Minibinder design review: a DUF2249 domain-containing protein

The target was a DUF2249 domain-containing protein from Betaproteobacteria.

Target sequence, possibly a single domain: MRVIDARGLEPPEPFERVMEALSVMEPEGQVLLILNREPFPLYRVLRVNGYRHETKAFPDGRFEIVISQGTG

Starting binder sequence: QVVRESRATKARLARRLAERDGIDPDALTVKYMSLVRLRDRGGETVYNLILFAFDDGDLQAFFRFTEAEYERFQ

The predicted pose of the binder on its target:
């Protein structure tokens, strides 16, 4: 599982790091993204490109988003 | 994969893609642009051009397009 901690990074860097990881992700692989706010705009991009995600919010304010290939 | 094109090239792509999709290209306010190459389920190359208007990571526009369009719209 590839881990991307993007907390504190300026746009567009968090987005670009995620997309780079997804471009080389194995079909059965996963990417974990960590941010300080929920990345709603990213979800549309993921869905259009055939990815799925699961998001968890934590008491410290972080969000953990696990991204994987959609069903295939 | 992030594709490193000049801002001028990305701006030309954005204008052509907006026209393709019926969006007034002069209505777009763009601070950052990201161009990304991916593969679809069939293994075909697909491009995403993402336009950011502000520093908060919010998207102003998002375009998905083919390699043929990438070549034609430059």
């Amino acid at each position: 599982m590839r881990v991307i901690d993007a907390r504190g990074l300026e746009p567009p860097e968090p987005f670009e790091r995620v997309m780079e990881a997804l471009s080389v992700m194995e079909p059965e692989g996963q990417v974990l993204l960590i941010l300080n706010r929920e990345p709603f705009p990213l979800y549309r991009v993921l869905r259009v490109n055939g990815y799925r995600h699961e998001t968890k919010a934590f008491p410290d304010g972080r969000f953990e988003i696990v991204i994987s290939q959609g069903t295939g | 994969q992030v594709v490193r094109e000049s801002r001028a090239t990305k701006a030309r792509l954005a204008r052509r893609l907006a026209e393709r999709d019926g969006i007034d290209p002069d209505a777009l306010t763009v601070k950052y642009m990201s161009l990304v190459r991916l593969r679809d389920r069939g293994g075909e190359t697909v491009y995403n051009l993402i336009l950011f208007a502000f520093d908060d990571g919010d998207l102003q526009a998002f375009f998905r397009f083919t390699e043929a369009e990438y070549e034609r719209f430059q």

Nothing here was measured; every structure and outcome is a computed prediction.

The first variant carried F62Y, in the binder's third strand, and underperformed the starting design in silico. Binder Phe62 had rested against target Arg44, Val45 and Val48. Tyrosine kept the valine contacts and hydrogen-bonded to target Asn49, but left Arg44. The new bond was apparently too little to make the larger ring worthwhile.

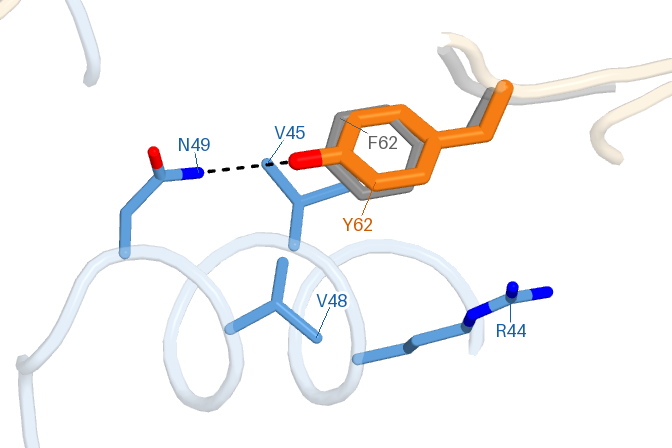
F62Y with target Arg44, Val45, Val48 and Asn49, showing the old side chain in gray, the new one in orange and target residues in blue. Only one of the repeated predictions is pictured each time, with dashes for its possible hydrogen bonds; the description keeps to bonds found in a majority of the models.

The loop mutations Q1M, V2I and D56P together gave a predicted gain and became the running best. Binder positions 1 and 2 kept their backbone hydrogen bonds to target Ser23 and Glu20, and Ile2 lay against target Glu16 as valine had, though position 1 stopped packing against Glu20. Binder Pro56 traded aspartate's backbone hydrogen bond to target Arg37 for contact with target Pro11, while binder Phe52 left target Pro12. Nonpolar contact between the proline rings may have helped, but no mutation could be credited separately.

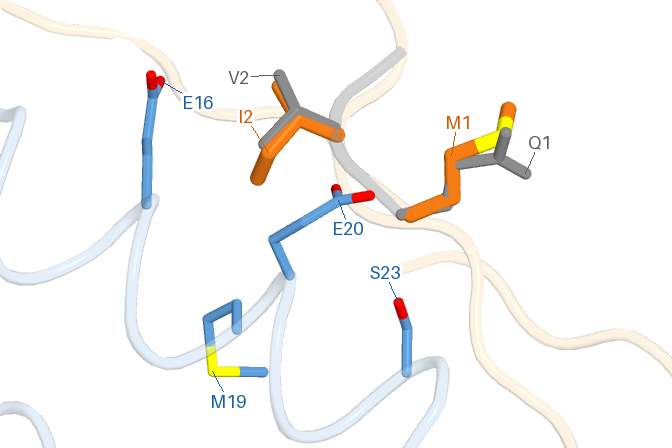
Q1M and V2I with target Glu16, Met19, Glu20 and Ser23.

Y32L, in the first strand of this new design, made a poorer predicted binder. Leucine touched target Pro11 and Pro12 just as tyrosine had, and binder Phe52 regained Pro12. Aromatic faces pair well with proline rings, so a branched aliphatic side chain may have served the same partners less well.

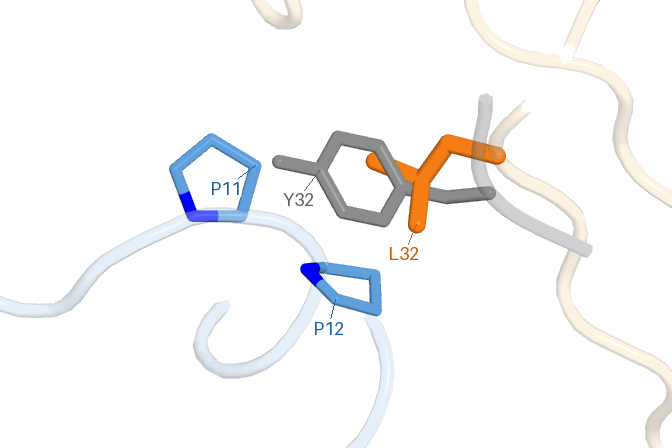
Y32L beside target Pro11 and Pro12.

Combining M33L in the first strand with N48I and I50K in the second brought a predicted loss. Binder position 33 lost its faint contact with target Glu16, and Ile48 pressed against target Asn49 without asparagine's hydrogen bond. Binder Lys50 still met target Phe15, but brought a charge near that nonpolar ring. Either second-strand change could have been costly. Among other shifts, binder Val36 reached Phe15 and binder Leu59 left target Pro41.

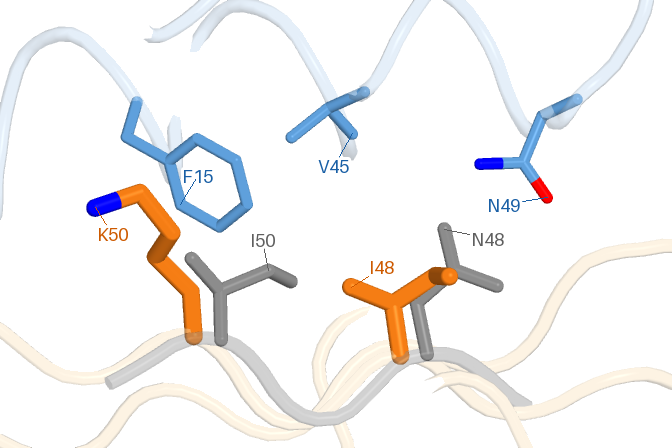
N48I and I50K with target Phe15, Val45 and Asn49.

With I2R in the binder's N-terminal loop, the predicted loss was large. Arginine formed salt bridges with target Glu13, Glu16 and Glu20, but the backbone hydrogen bond to Glu20 disappeared, and the new positive charge sat near target Arg17. Surface salt bridges compete with water, and these probably could not offset the lost bond and the repulsion.

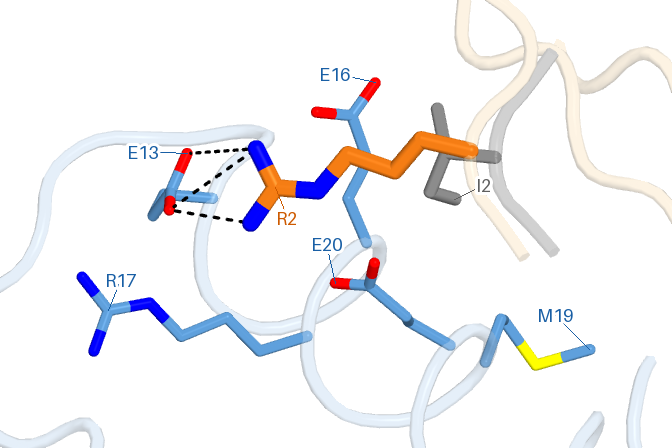
I2R among target Glu13, Glu16, Arg17, Met19 and Glu20.

The first-strand mutation M33V made a far poorer predicted binder. Both methionine and valine only grazed target Glu16, so direct contact explained little. However, neighbouring binder Tyr32 came away from target Pro11 and Pro12, suggesting an indirect effect on how the strand sat.

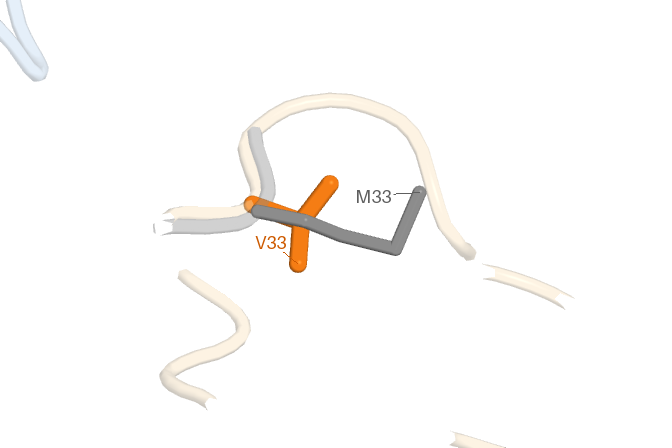
M33V, with no target residue near enough to be drawn.

F62H, in the third strand, outperformed the running best in silico and was carried forward with Q1M, V2I and D56P. Histidine kept phenylalanine's contact with target Val45 but gave up target Arg44 and Val48, while binder Arg64 gained packing against Val48. The smaller, more polar ring may have left room for that arginine to settle.

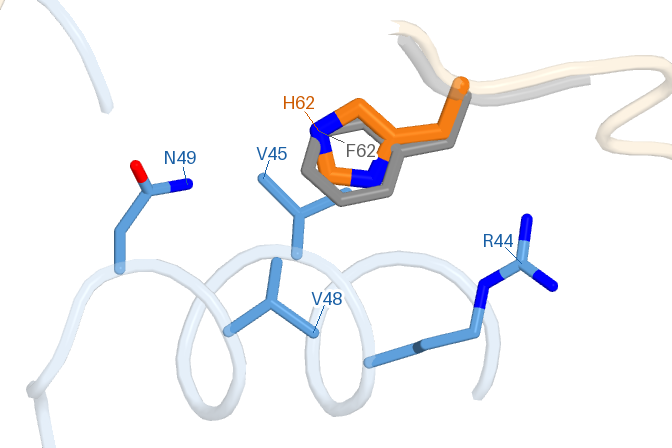
F62H with target Arg44, Val45, Val48 and Asn49.

A variant joining E44R in the second strand to the loop mutations P56R and L59P underperformed in silico. Binder position 44 had no lasting target contact in either form, and Pro59 met target Pro41 as leucine had. Binder Arg56 exchanged proline's contact with target Pro11 for a place against target Arg37. That pairing of like charges was a plausible cost, though it was not isolated.

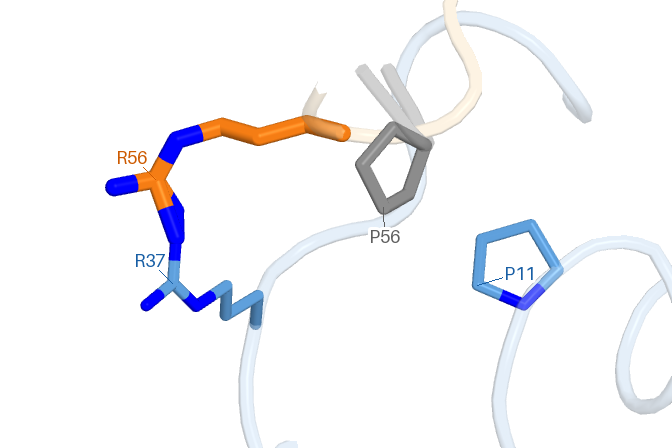
P56R with target Pro11 and Arg37.

K10M and L13M in the binder's first helix, together with Y32L, produced a predicted loss. Neither helix position engaged the target steadily before or after. Binder Leu32 stayed on target Pro11 and Pro12, binder Phe52 gained Pro12, and binder Arg64 lost target Val48. The result resembled that of Y32L alone, with no sign that the methionines compensated.

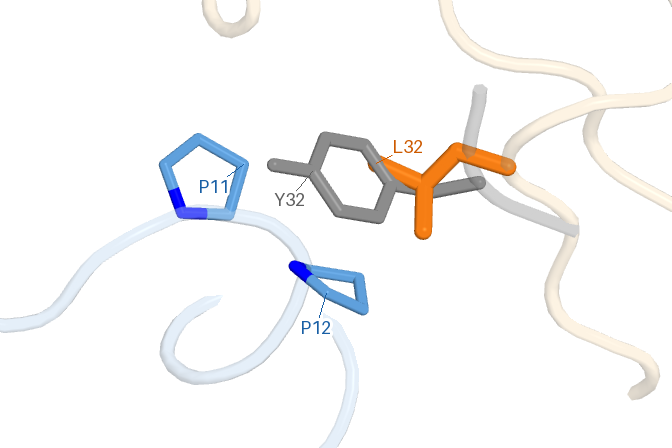
Y32L, from the variant with K10M and L13M, beside target Pro11 and Pro12.

The combination of K10M, Y32L and L59P underperformed by a wide margin in silico. Binder Met10 remained off the interface, Leu32 kept target Pro11 and Pro12, and Pro59 kept target Pro41. Binder Phe52 and His62 even picked up target Pro12 and Val48, respectively. These contacts did not explain the size of the loss.

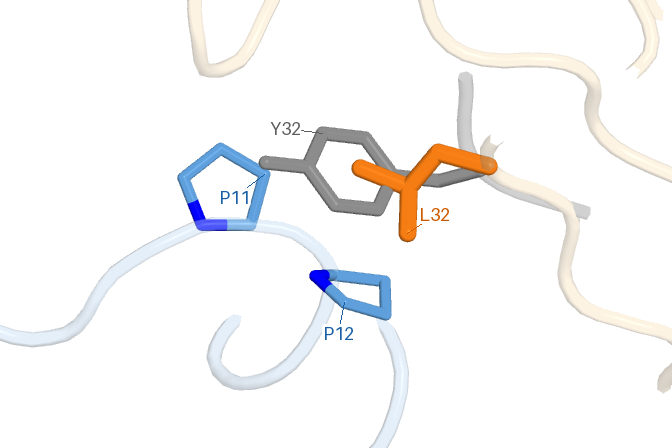
Y32L, from the variant with K10M and L59P, beside target Pro11 and Pro12.

I50F, in the second strand, caused a large predicted loss. Isoleucine had sat against target Phe15, whereas phenylalanine lay against target Met19 and Val45. Binder Ser34 also lost Phe15, and binder Pro56 lost target Pro11. The ring may have been too bulky for this spot, disturbing the fit around it.

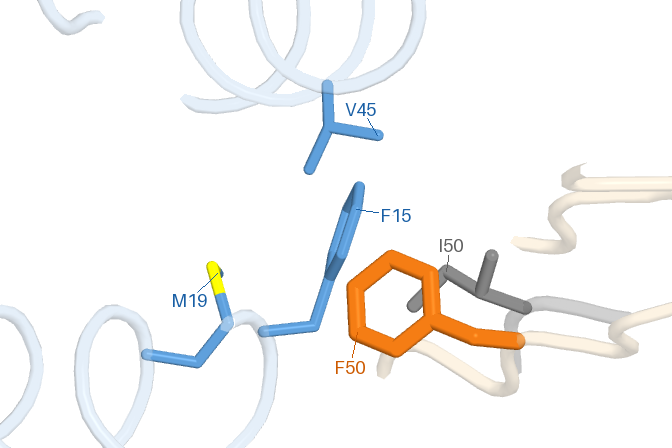
I50F with target Phe15, Met19 and Val45.

E19I in the first helix, combined with Y32L and I50F, gave a much poorer predicted binder. Binder position 19 stayed away from the interface, and Leu32 only brushed target Pro11 and Pro12. Binder Phe50 now touched target Phe15 as well as Met19 and Val45, yet binder Ser34 again lost Phe15. That recurring loss was consistent with crowding by the larger ring.

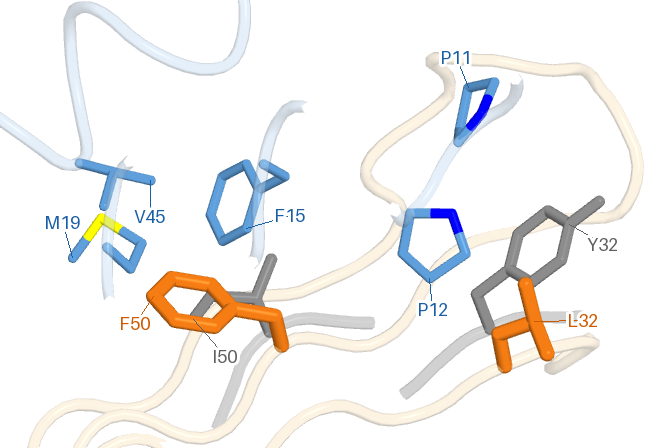
I50F and Y32L with target Pro11, Pro12, Phe15, Met19 and Val45.

V36A, in the first strand, led to a predicted loss. Alanine still reached target Met19, and binder Leu38 gained contact with target Leu22. A lone methyl group presumably covered the methionine less fully than valine's branched side chain had.

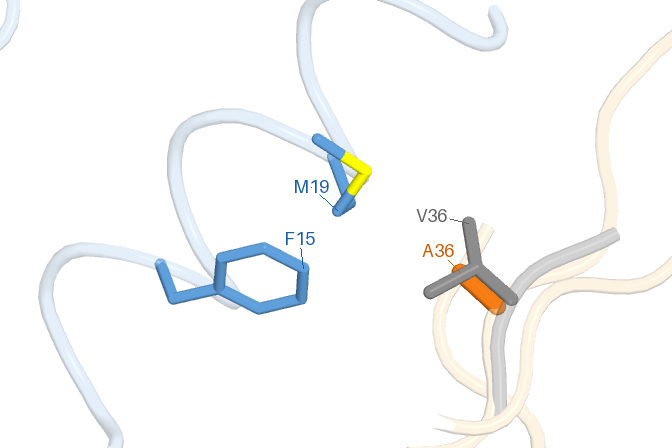
V36A with target Phe15 and Met19.

On its own, L59P underperformed the running best in silico. Binder Leu59 had reached from its loop to target Pro41, and proline here held no lasting target contact. Because Pro59 had kept that contact in the earlier combinations, its shorter reach or rigid backbone may have made the fit unreliable rather than impossible.

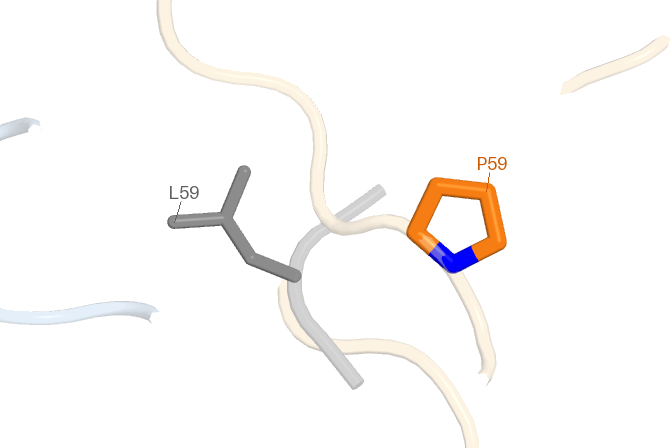
L59P, with the old binder overlaid on the new pose and no target residue near enough to be drawn.

L59Q, at the same loop position, was a poorer predicted binder. Glutamine preserved the packing against target Pro41 and added a hydrogen bond to its backbone, while binder Val36 gained target Phe15. The bond may not have repaid the cost of stripping water from a polar amide.

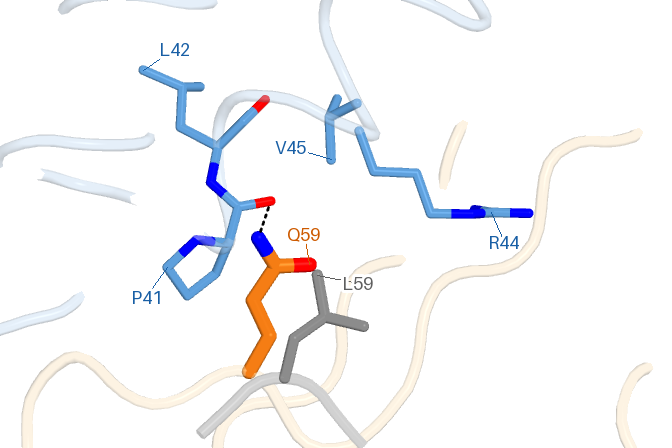
L59Q with target Pro41, Leu42, Arg44 and Val45.

Together, M33W, S34P and L59V resulted in a predicted loss. Binder Trp33 lacked methionine's marginal contact with target Glu16, and binder Val59 retained target Pro41. In the first strand, binder Pro34 stayed against target Phe15 but lost serine's packing and hydrogen bond with Glu16. Proline has no hydrogen-bond donor and suits strands poorly, making it a likely but unproven contributor.

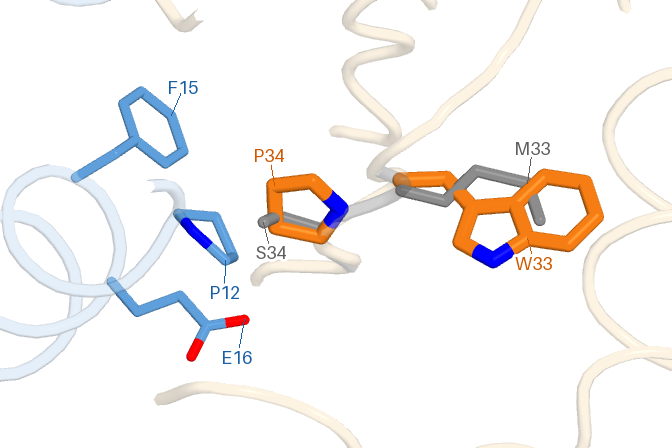
S34P and M33W with target Pro12, Phe15 and Glu16.

M1Q, P56D and H62F, each restoring a starting residue, brought a large predicted loss. Binder Gln1 kept the backbone hydrogen bond to target Ser23, but Asp56 only skimmed target Pro11 and Arg37. Binder Phe62 recovered target Arg44 and Val48, while binder Arg64 lost its hydrogen bond to target Asn49. The result supported Met1, Pro56 and His62 in the binder as a set, without dividing the credit.

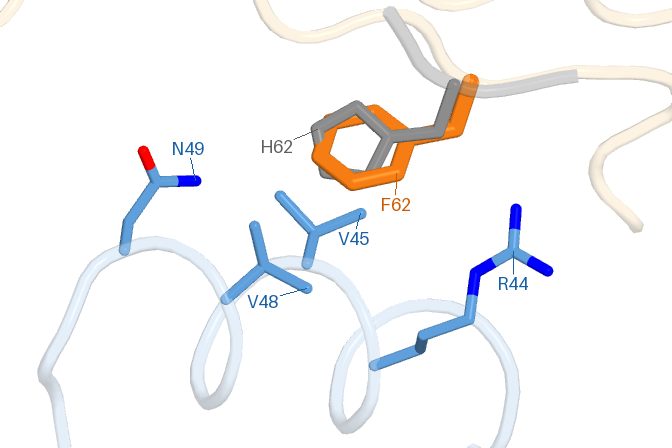
H62F with target Arg44, Val45, Val48 and Asn49.

The best design overall carried Q1M, V2I, D56P and F62H. It far outperformed the start in silico, and its interface was predicted with confidence.

Final binder sequence: MIVRESRATKARLARRLAERDGIDPDALTVKYMSLVRLRDRGGETVYNLILFAFDPGDLQAHFRFTEAEYERFQ

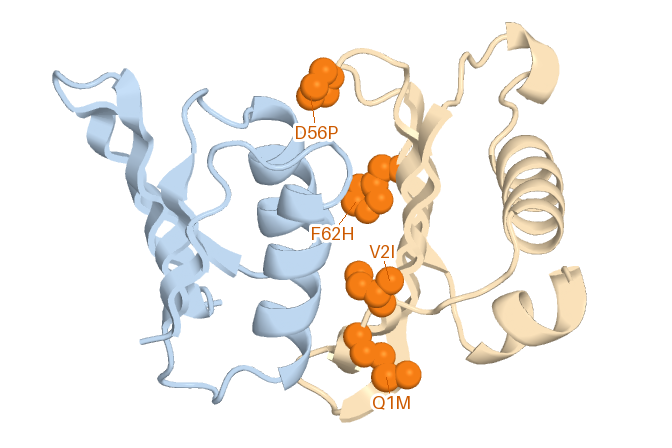
The final complex, with the target in pale blue, the binder in pale orange and side chains that differ from the start as orange spheres.

The predictions favored a binder whose strands covered the target's nonpolar surface with closely sized side chains. That meant aromatic Tyr32 on target Pro11 and Pro12, Ile50 and Phe52 on target Phe15, Val36 on target Met19, and the compact His62 on target Val45. From the binder's loops, they favored nonpolar Leu59 on target Pro41 and, though it was tested only in combinations, Pro56 on target Pro11.

The favored model also kept hydrogen bonds from binder Ser34 to target Glu16, from binder Asn48 and Arg64 to target Asn49, and from the backbone of binder positions 1 and 2 to target Ser23 and Glu20, plus a salt bridge from binder Arg4 to Glu16. On the binder, the predictions argued against phenylalanine at 50, valine at 33, leucine at 32, alanine at 36, proline or glutamine at 59, and probably positive charge near target Arg17 or Arg37. Added hydrogen bonds or salt bridges were not in themselves a route to a predicted gain.